# Substitutions in a minibinder against a bacterial DUF2750 protein

The starting design is a 94-residue minibinder that rests its first helix, a short strand and both chain ends against a bacterial DUF2750 domain-containing protein.

Target sequence: MGQSSAQYHQFFIEIKKSEKIWTLRDEGGFPSPISVSGNRVMPFWSSKRRVQSIIKNVNTYSLFKSYEISYQDFIDRWLPGLKNDHFLVGINWTGSKVTGYDLEPEEVLKHLNNLIF

Starting binder sequence: SFKNFLKDPKARKMAYIRMIVLLRRERRRVKGEKAELTDEEQIEELGKMSLEELQEEARKVKEELREELGNEELFERIVDEFSPEPYVAIPERD

Modelled complex:
Amino acid sequence: MGQSSAQYHQFFIEIKKSEKIWTLRDEGGFPSPISVSGNRVMPFWSSKRRVQSIIKNVNTYSLFKSYEISYQDFIDRWLPGLKNDHFLVGINWTGSKVTGYDLEPEEVLKHLNNLIF
Amino acid sequence: SFKNFLKDPKARKMAYIRMIVLLRRERRRVKGEKAELTDEEQIEELGKMSLEELQEEARKVKEELREELGNEELFERIVDEFSPEPYVAIPERD
């Protein structure tokens, strides 16, 4: 029930196809927990269903709402901002411990640029 | 920048509000009680309080949970779990 390469791979396929990404938000902002490496990580999900599952099943995130981001905003605003502030990008975190792969913003861009349909 | 909003007063208030709601939920679970207000109603009511009032409310709820649990190690783990770091304001401007 932890992360798998399938969930990781599906992130890139799904956001490229739908041109939408989701994260979590409340009136105070966006959660960005600190990883074991000491870096802040902002999590993103490639479908609304995935993020709604986190809200439903993970107590810590139950008071947030899903927040939709267009693909263009993700590329043009979010990834550059996260890079500048040295945040990592959490990829389709799943399970009760909300764990998964974390990538540098540049690596996320590299994967998106290399994906072929 | 995302880092500049970590000290935002609105984000700090929301962090305390979330902690209070989750702590109250845990207290009800321990005592076998049903909630009288929805989470949204609690958030709205707590939103009317100042940061100082929220900090005092959080202290009171933690102390009540501590007494009800009777287990210091368990209490500390629960408090740590429900104290998520506040963030990260909206990246809409700049």

The binder's F2 nestles among target M42, W78, L82 and F87. Along its first helix, K10 and M14 meet target E27, while R18, V21 and L22 gather around target L63. In the binder's strand, Y87 lies against target F30 and F64, and V88 pairs with the backbone of F30.

Every structure and binding outcome here is computed, and none is measured. Each candidate alters the incumbent, the best binder so far, and is compared with it.

## R to S at position 25

What's the verdict on R to S at position 25? Unfavourable, with weaker predicted binding. The binder's R25 hydrogen-bonds from the first helix to target N59 and S62. Serine is probably too short to reach them, and the candidate cannot be placed reliably on the target.

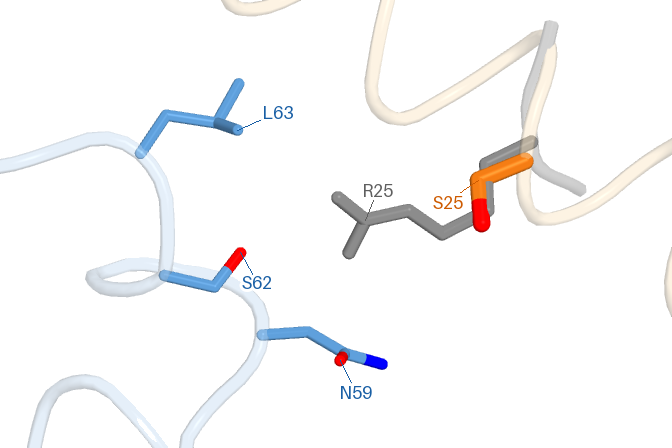
R to S at position 25, with the old side chain gray, the new one orange, and target N59, S62 and L63 blue. Each close-up shows one of several predicted models, with close polar atoms joined by dashes; some don't hold up in repeat predictions, and the text doesn't count them.

## K to T at position 3

Does K to T at position 3 help or hurt? Neither, by prediction, so the incumbent stays. The binder's K3 touches target D85 and hydrogen-bonds to it through its backbone. Threonine keeps no lasting contact, suggesting that this loop interaction is dispensable.

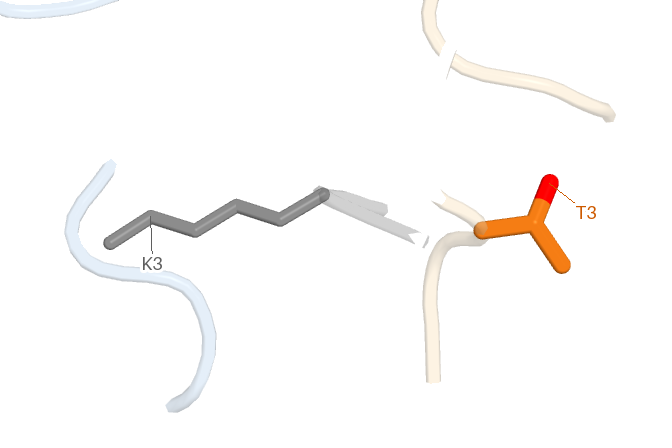
K to T at position 3, overlaid in the new pose, with no target residue close enough to draw.

## F to H at position 2, R to L at position 25

Does binding fall with F to H at position 2 and R to L at position 25? Yes, it is predicted to fall sharply. No dependable pose emerges. Histidine is more polar than the ring it replaces beside target M42 and W78, and leucine's side chain cannot hydrogen-bond to target N59 or S62. Either could be responsible.

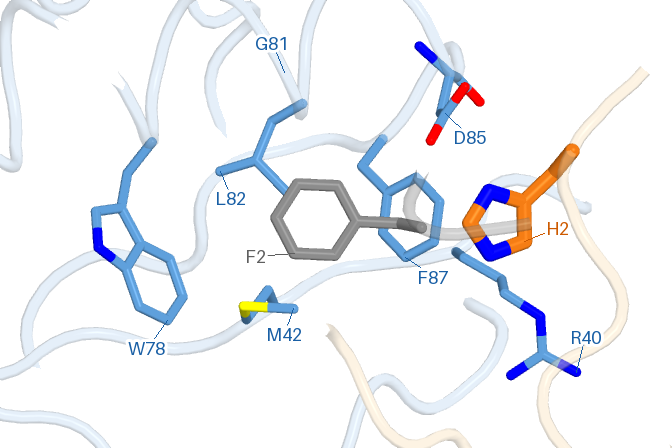
F to H at position 2, overlaid on the earlier pose near target M42, W78, L82 and F87.

## R to G at position 18

What's the verdict on R to G at position 18? Very unfavourable: modelled binding is far weaker. The binder's R18 lies against target L63 and F64. Glycine removes that side chain and may also loosen the helix, which could explain why the binder's placement becomes uncertain.

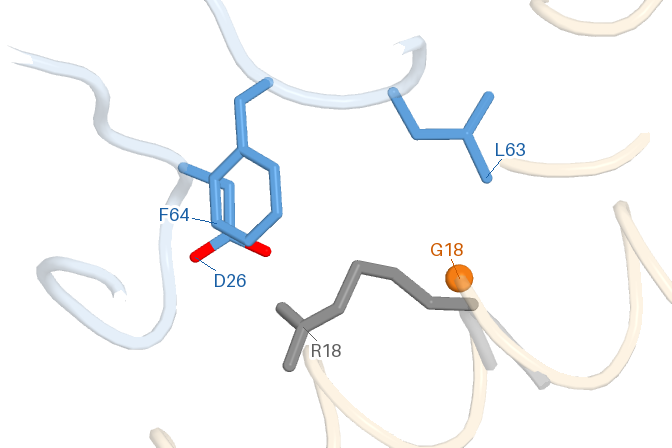
R to G at position 18, overlaid on the earlier pose near target D26, L63 and F64.

## R to Y at position 25

Does R to Y at position 25 help or hurt? It hurts predicted binding badly. No trustworthy pose remains. Tyrosine can form hydrogen bonds, but its rigid ring probably cannot follow arginine's flexible path to target N59 and S62.

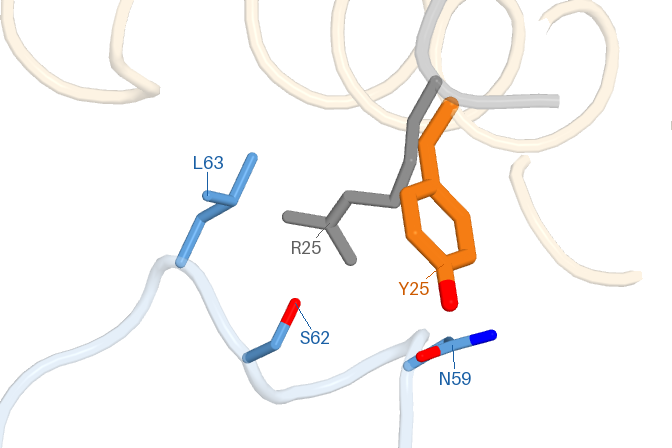
R to Y at position 25, beside target N59, S62 and L63.

## K to Y at position 10, R to N at position 18

Does binding drop after K to Y at position 10 and R to N at position 18? Yes, the computed drop is large. The pose is unresolved. Tyrosine removes a positive charge beside target E27, and asparagine offers less surface to target L63 and F64. The glycine result points toward position 18, though this pair does not separate the effects.

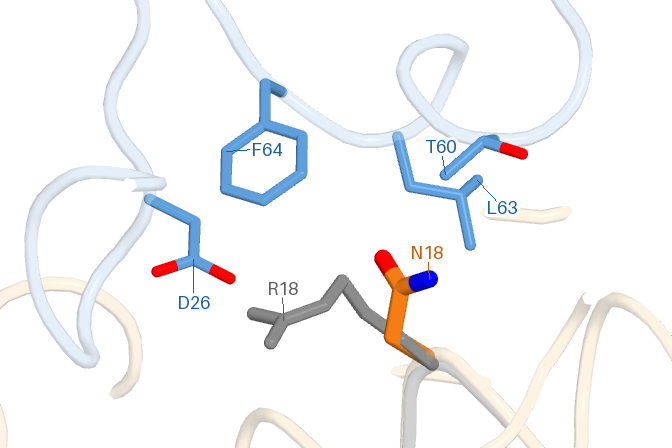
R to N at position 18, overlaid on the earlier pose near target D26, T60, L63 and F64.

## R to D at position 25

What's the verdict on R to D at position 25? Unfavourable: binding is expected to weaken. Aspartate shortens the side chain and reverses its charge, and no clear pose results. Like serine, it probably cannot replace arginine's hydrogen bonds to target N59 and S62.

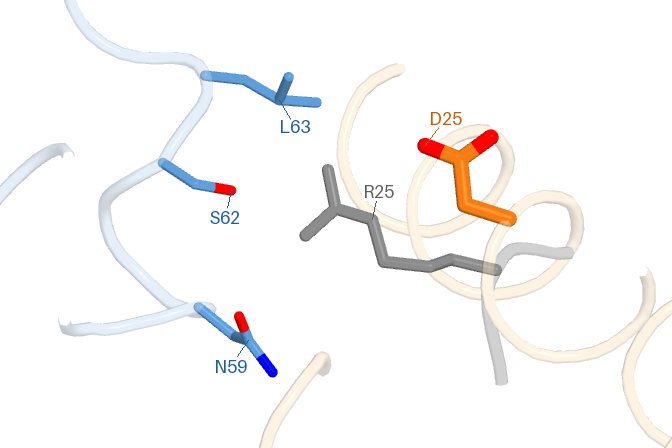
R to D at position 25, beside target N59, S62 and L63.

## E to R at position 81

Does E to R at position 81 help or hurt? It hurts, according to the prediction. E81, in the binder's fourth helix, only grazes target T60, yet arginine leaves the whole placement in doubt. So faint a contact does not explain the loss.

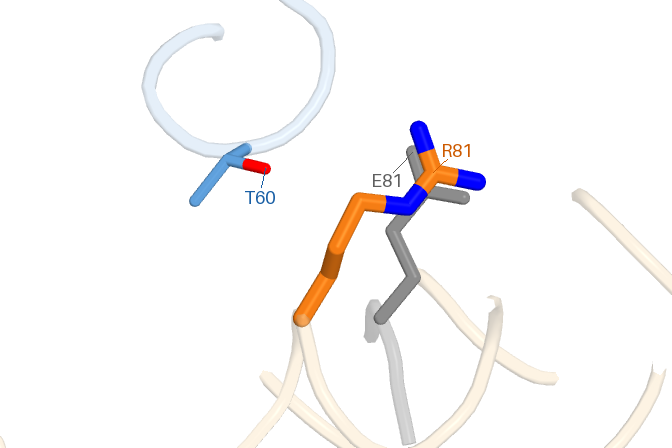
E to R at position 81, beside target T60.

## M to I at position 14

Does binding go down with M to I at position 14? No, predicted binding stays level, and the incumbent remains. Both hydrophobic side chains rest on target E27 and G28. The binder's K10 loses its contact with E27 at no apparent cost.

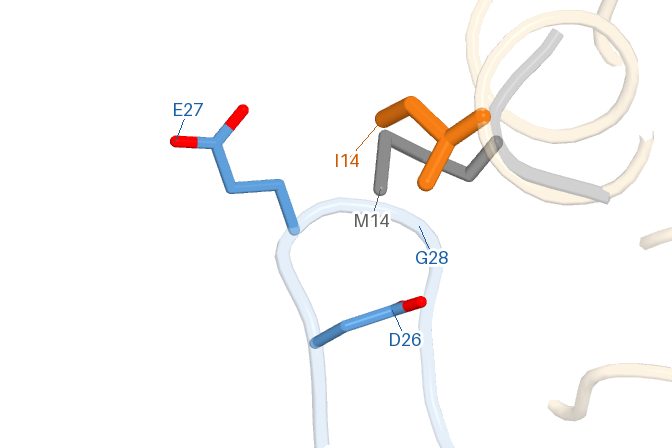
M to I at position 14, beside target D26, E27 and G28.

## L to F at position 22, Y to P at position 87

What's the verdict on L to F at position 22 with Y to P at position 87? Strongly unfavourable for predicted binding. No convincing pose appears. Phenylalanine may crowd target N59 and L63, where leucine fits, while proline removes the aromatic ring lying on target F30 and F64. Their shares of the loss are unknown.

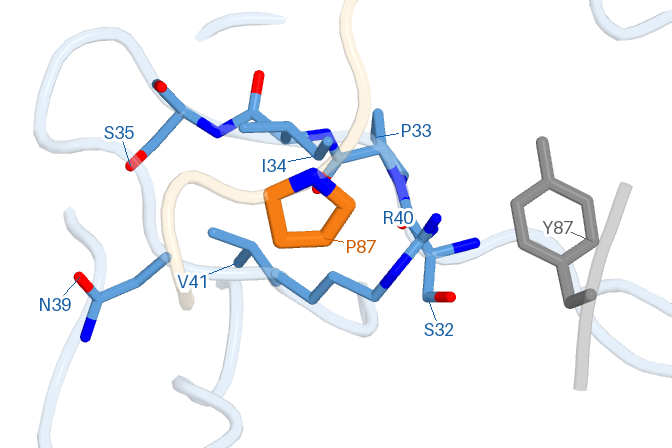
Y to P at position 87, overlaid on the earlier pose near target S32, P33, I34 and R40.

## F to Y at position 2

Does F to Y at position 2 help or hurt? It helps predicted binding, and this candidate becomes the incumbent. Phenylalanine sits among target M42, W78, L82 and F87, with a backbone hydrogen bond to target D85. Tyrosine adds only a hydroxyl yet holds no consistent contact, so the contacts leave the gain unexplained.

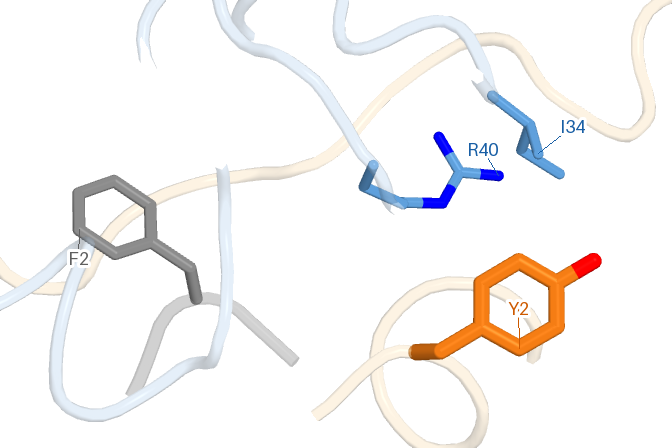
F to Y at position 2, overlaid in the new pose near target I34 and R40.

## R to W at position 18, V to M at position 21

Does binding decline after R to W at position 18 and V to M at position 21? Yes, modelled binding declines steeply. Both original residues touch target L63, and the candidate finds no reliable pose. Bulkier side chains may overcrowd this patch, although neither can be blamed alone.

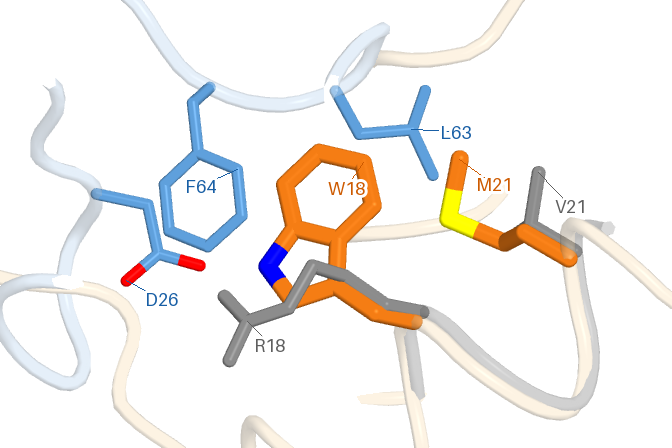
R to W at position 18 and V to M at position 21, overlaid on the earlier pose near target D26, L63 and F64.

## A to N at position 89, R to W at position 93

What's the verdict on A to N at position 89 with R to W at position 93? Neutral: predicted binding is about the same, and neither is kept. Asparagine gives up alanine's glancing contact with target G29 and F30. Tryptophan retains arginine's contact with target R77 and adds target W78, but the pair brings no net benefit.

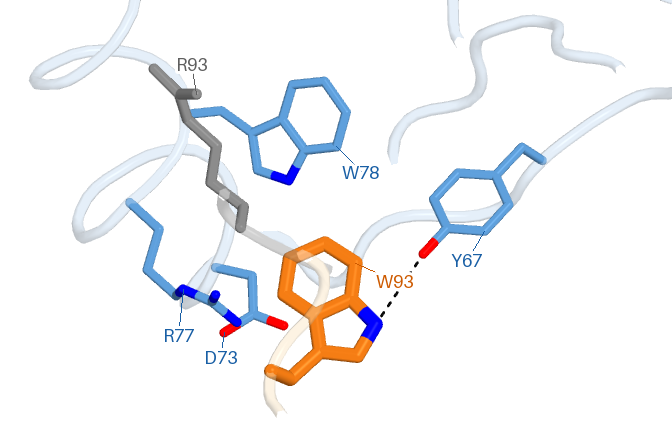
R to W at position 93, overlaid in the new pose near target Y67, D73, R77 and W78.

## P to N at position 86

Does P to N at position 86 help or hurt? It helps computed binding and joins Y2 in the incumbent. Proline, just before the binder's strand, touches target I34. Asparagine instead meets target P33 and forms a backbone-to-backbone hydrogen bond with target S32, plausibly because it has the backbone NH and flexibility that proline lacks. Elsewhere, binder Y2 reaches target F87, and binder M14 leaves target E27.

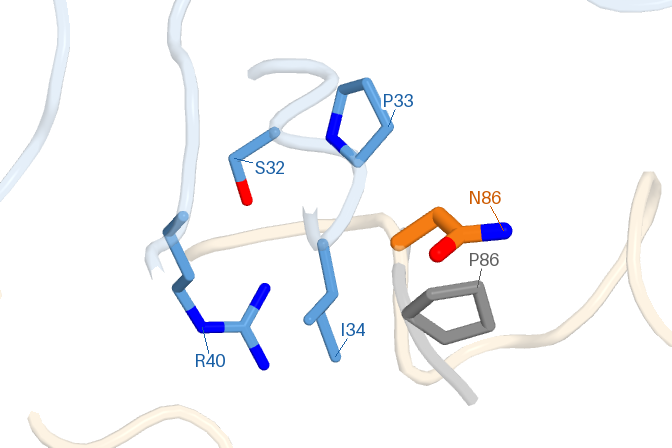
P to N at position 86, beside target S32, P33, I34 and R40.

## Y to R at position 87

Does binding fall with Y to R at position 87? Yes, the predicted fall is large. In this incumbent, Y87 lies against target D26, G28, G29 and F64, hydrogen-bonding to D26 and the backbone of G29. Arginine keeps only the F64 contact. The site appears to suit a flat ring with a polar tip better than a flexible, charged chain.

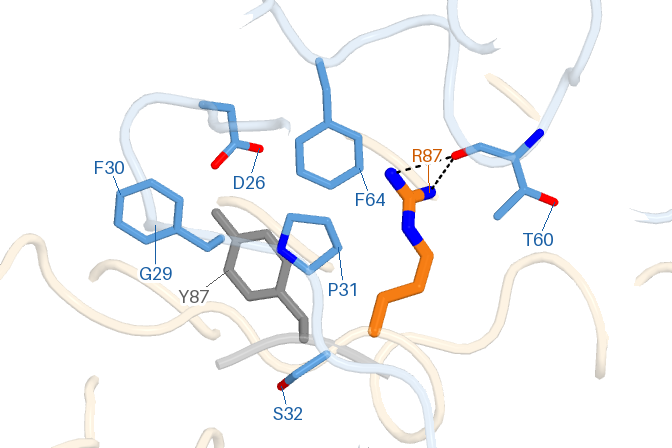
Y to R at position 87, near target D26, G29, F30 and F64.

## Y to F at position 2, Y to K at position 87

What's the verdict on Y to F at position 2 with Y to K at position 87? Very unfavourable, with far weaker expected binding. The binder's F2 returns to target M42, W78 and L82, and its K87 and A89 pair with the backbones of target S32 and F30. However, Y87's contacts vanish, as does binder E85's hydrogen bond to target R40. Given the arginine result, losing Y87 is the likelier cause.

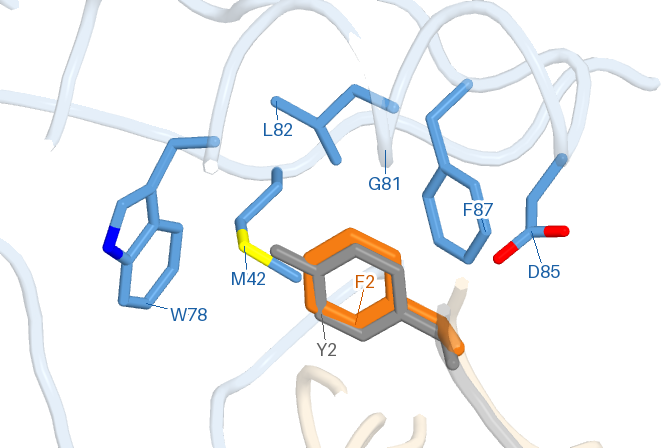
Y to F at position 2, near target M42, W78, L82, D85 and F87.

## Y to P at position 87

Does Y to P at position 87 help or hurt on its own? It hurts predicted binding, though less than arginine does. Proline trades tyrosine's contacts for backbone hydrogen bonding to target S32 and contact with target R40. Binder V88 gains target G29, and binder A89 pairs with target F30. The strand seems to readjust without making up for the missing ring.

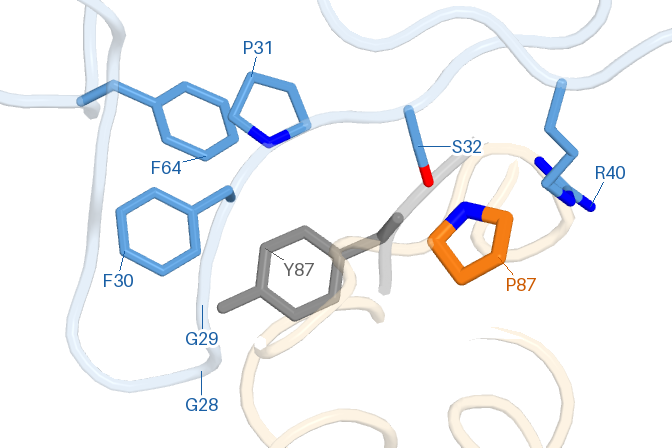
Y to P at position 87, near target G29, F30, S32, R40 and F64.

## E to F at position 81, I to Q at position 90

Does binding drop after E to F at position 81 and I to Q at position 90? Yes, computed binding drops greatly. In the incumbent, E81 hydrogen-bonds to target T60, while I90 rests on target R25, G28 and F30 and pairs with G28's backbone. The candidate has no dependable pose, perhaps from losing the polar contact, the hydrophobic packing or both.

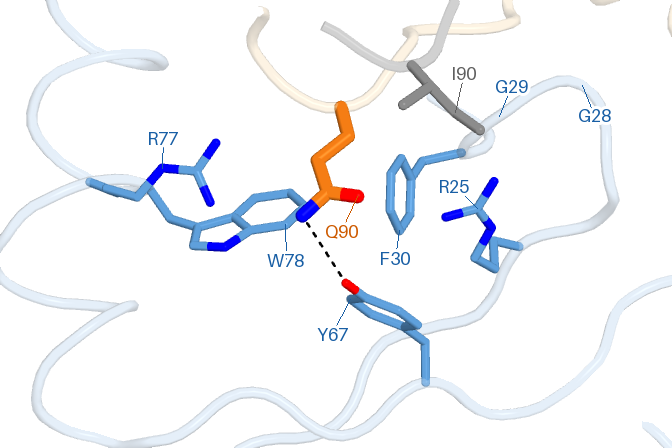
I to Q at position 90, near target R25, G28, F30 and W78.

## Y to F at position 2, G to K at position 47

What's the verdict on Y to F at position 2 with G to K at position 47? Favourable: predicted binding improves, and both enter the incumbent. Where binder Y2 touches only target F87, F2 also reaches target F30, M42, W78 and L82, and its backbone bonds to target D85. In the second helix, lysine replaces a glycine with no regular contact and forms a salt bridge with target E27. Binder M14 regains E27, and binder R18 hydrogen-bonds to the backbone of target T60. Either substitution, or both, could supply the gain.

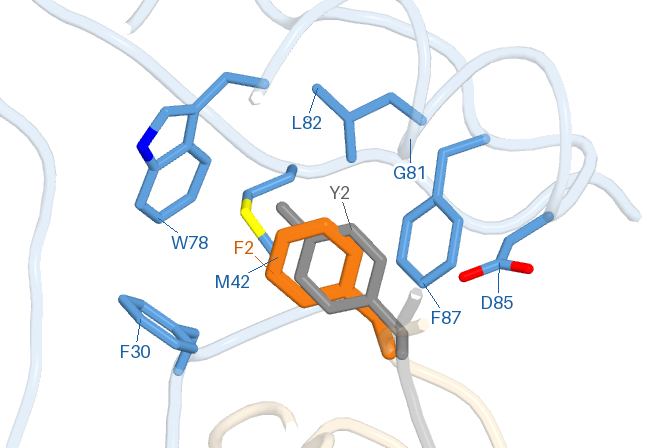
Y to F at position 2, near target F30, M42, W78, L82 and F87.

## The resulting design

The best design overall is: SFKNFLKDPKARKMAYIRMIVLLRRERRRVKGEKAELTDEEQIEELKKMSLEELQEEARKVKEELREELGNEELFERIVDEFSPENYVAIPERD

It is predicted to bind far better than the start, and its modelled interface is confident. It carries P to N at position 86 and G to K at position 47, with position 2 back at phenylalanine.

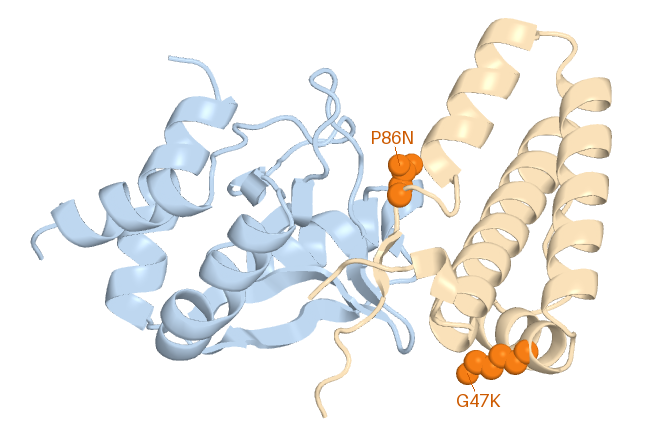
The final complex, with the target pale blue, the binder pale orange, and binder N86 and K47 as orange spheres.

## What does this target want from a binder?

The predictions favour a binder strand and flanking loops that pair with the backbone of target G28, F30 and S32. On the binder, that goes with asparagine rather than proline at 86, tyrosine at 87 for packing and hydrogen bonds, and the hydrophobic V88 and I90, though neither of these two is tested alone.

On the first helix, they favour arginine at 18, against target L63 and F64, and at 25, reaching target N59 and S62. Glutamate is preferred to arginine at binder position 81. The best design also has an aromatic residue at 2 and a lysine at 47 facing target E27, though lysine's separate contribution is unknown.

Binder positions 3, 14, 89 and 93 tolerate the substitutions tried. The predictions argue against replacing the binder's R18, R25 or Y87: every candidate that does so fares worse, even when it gains contacts elsewhere.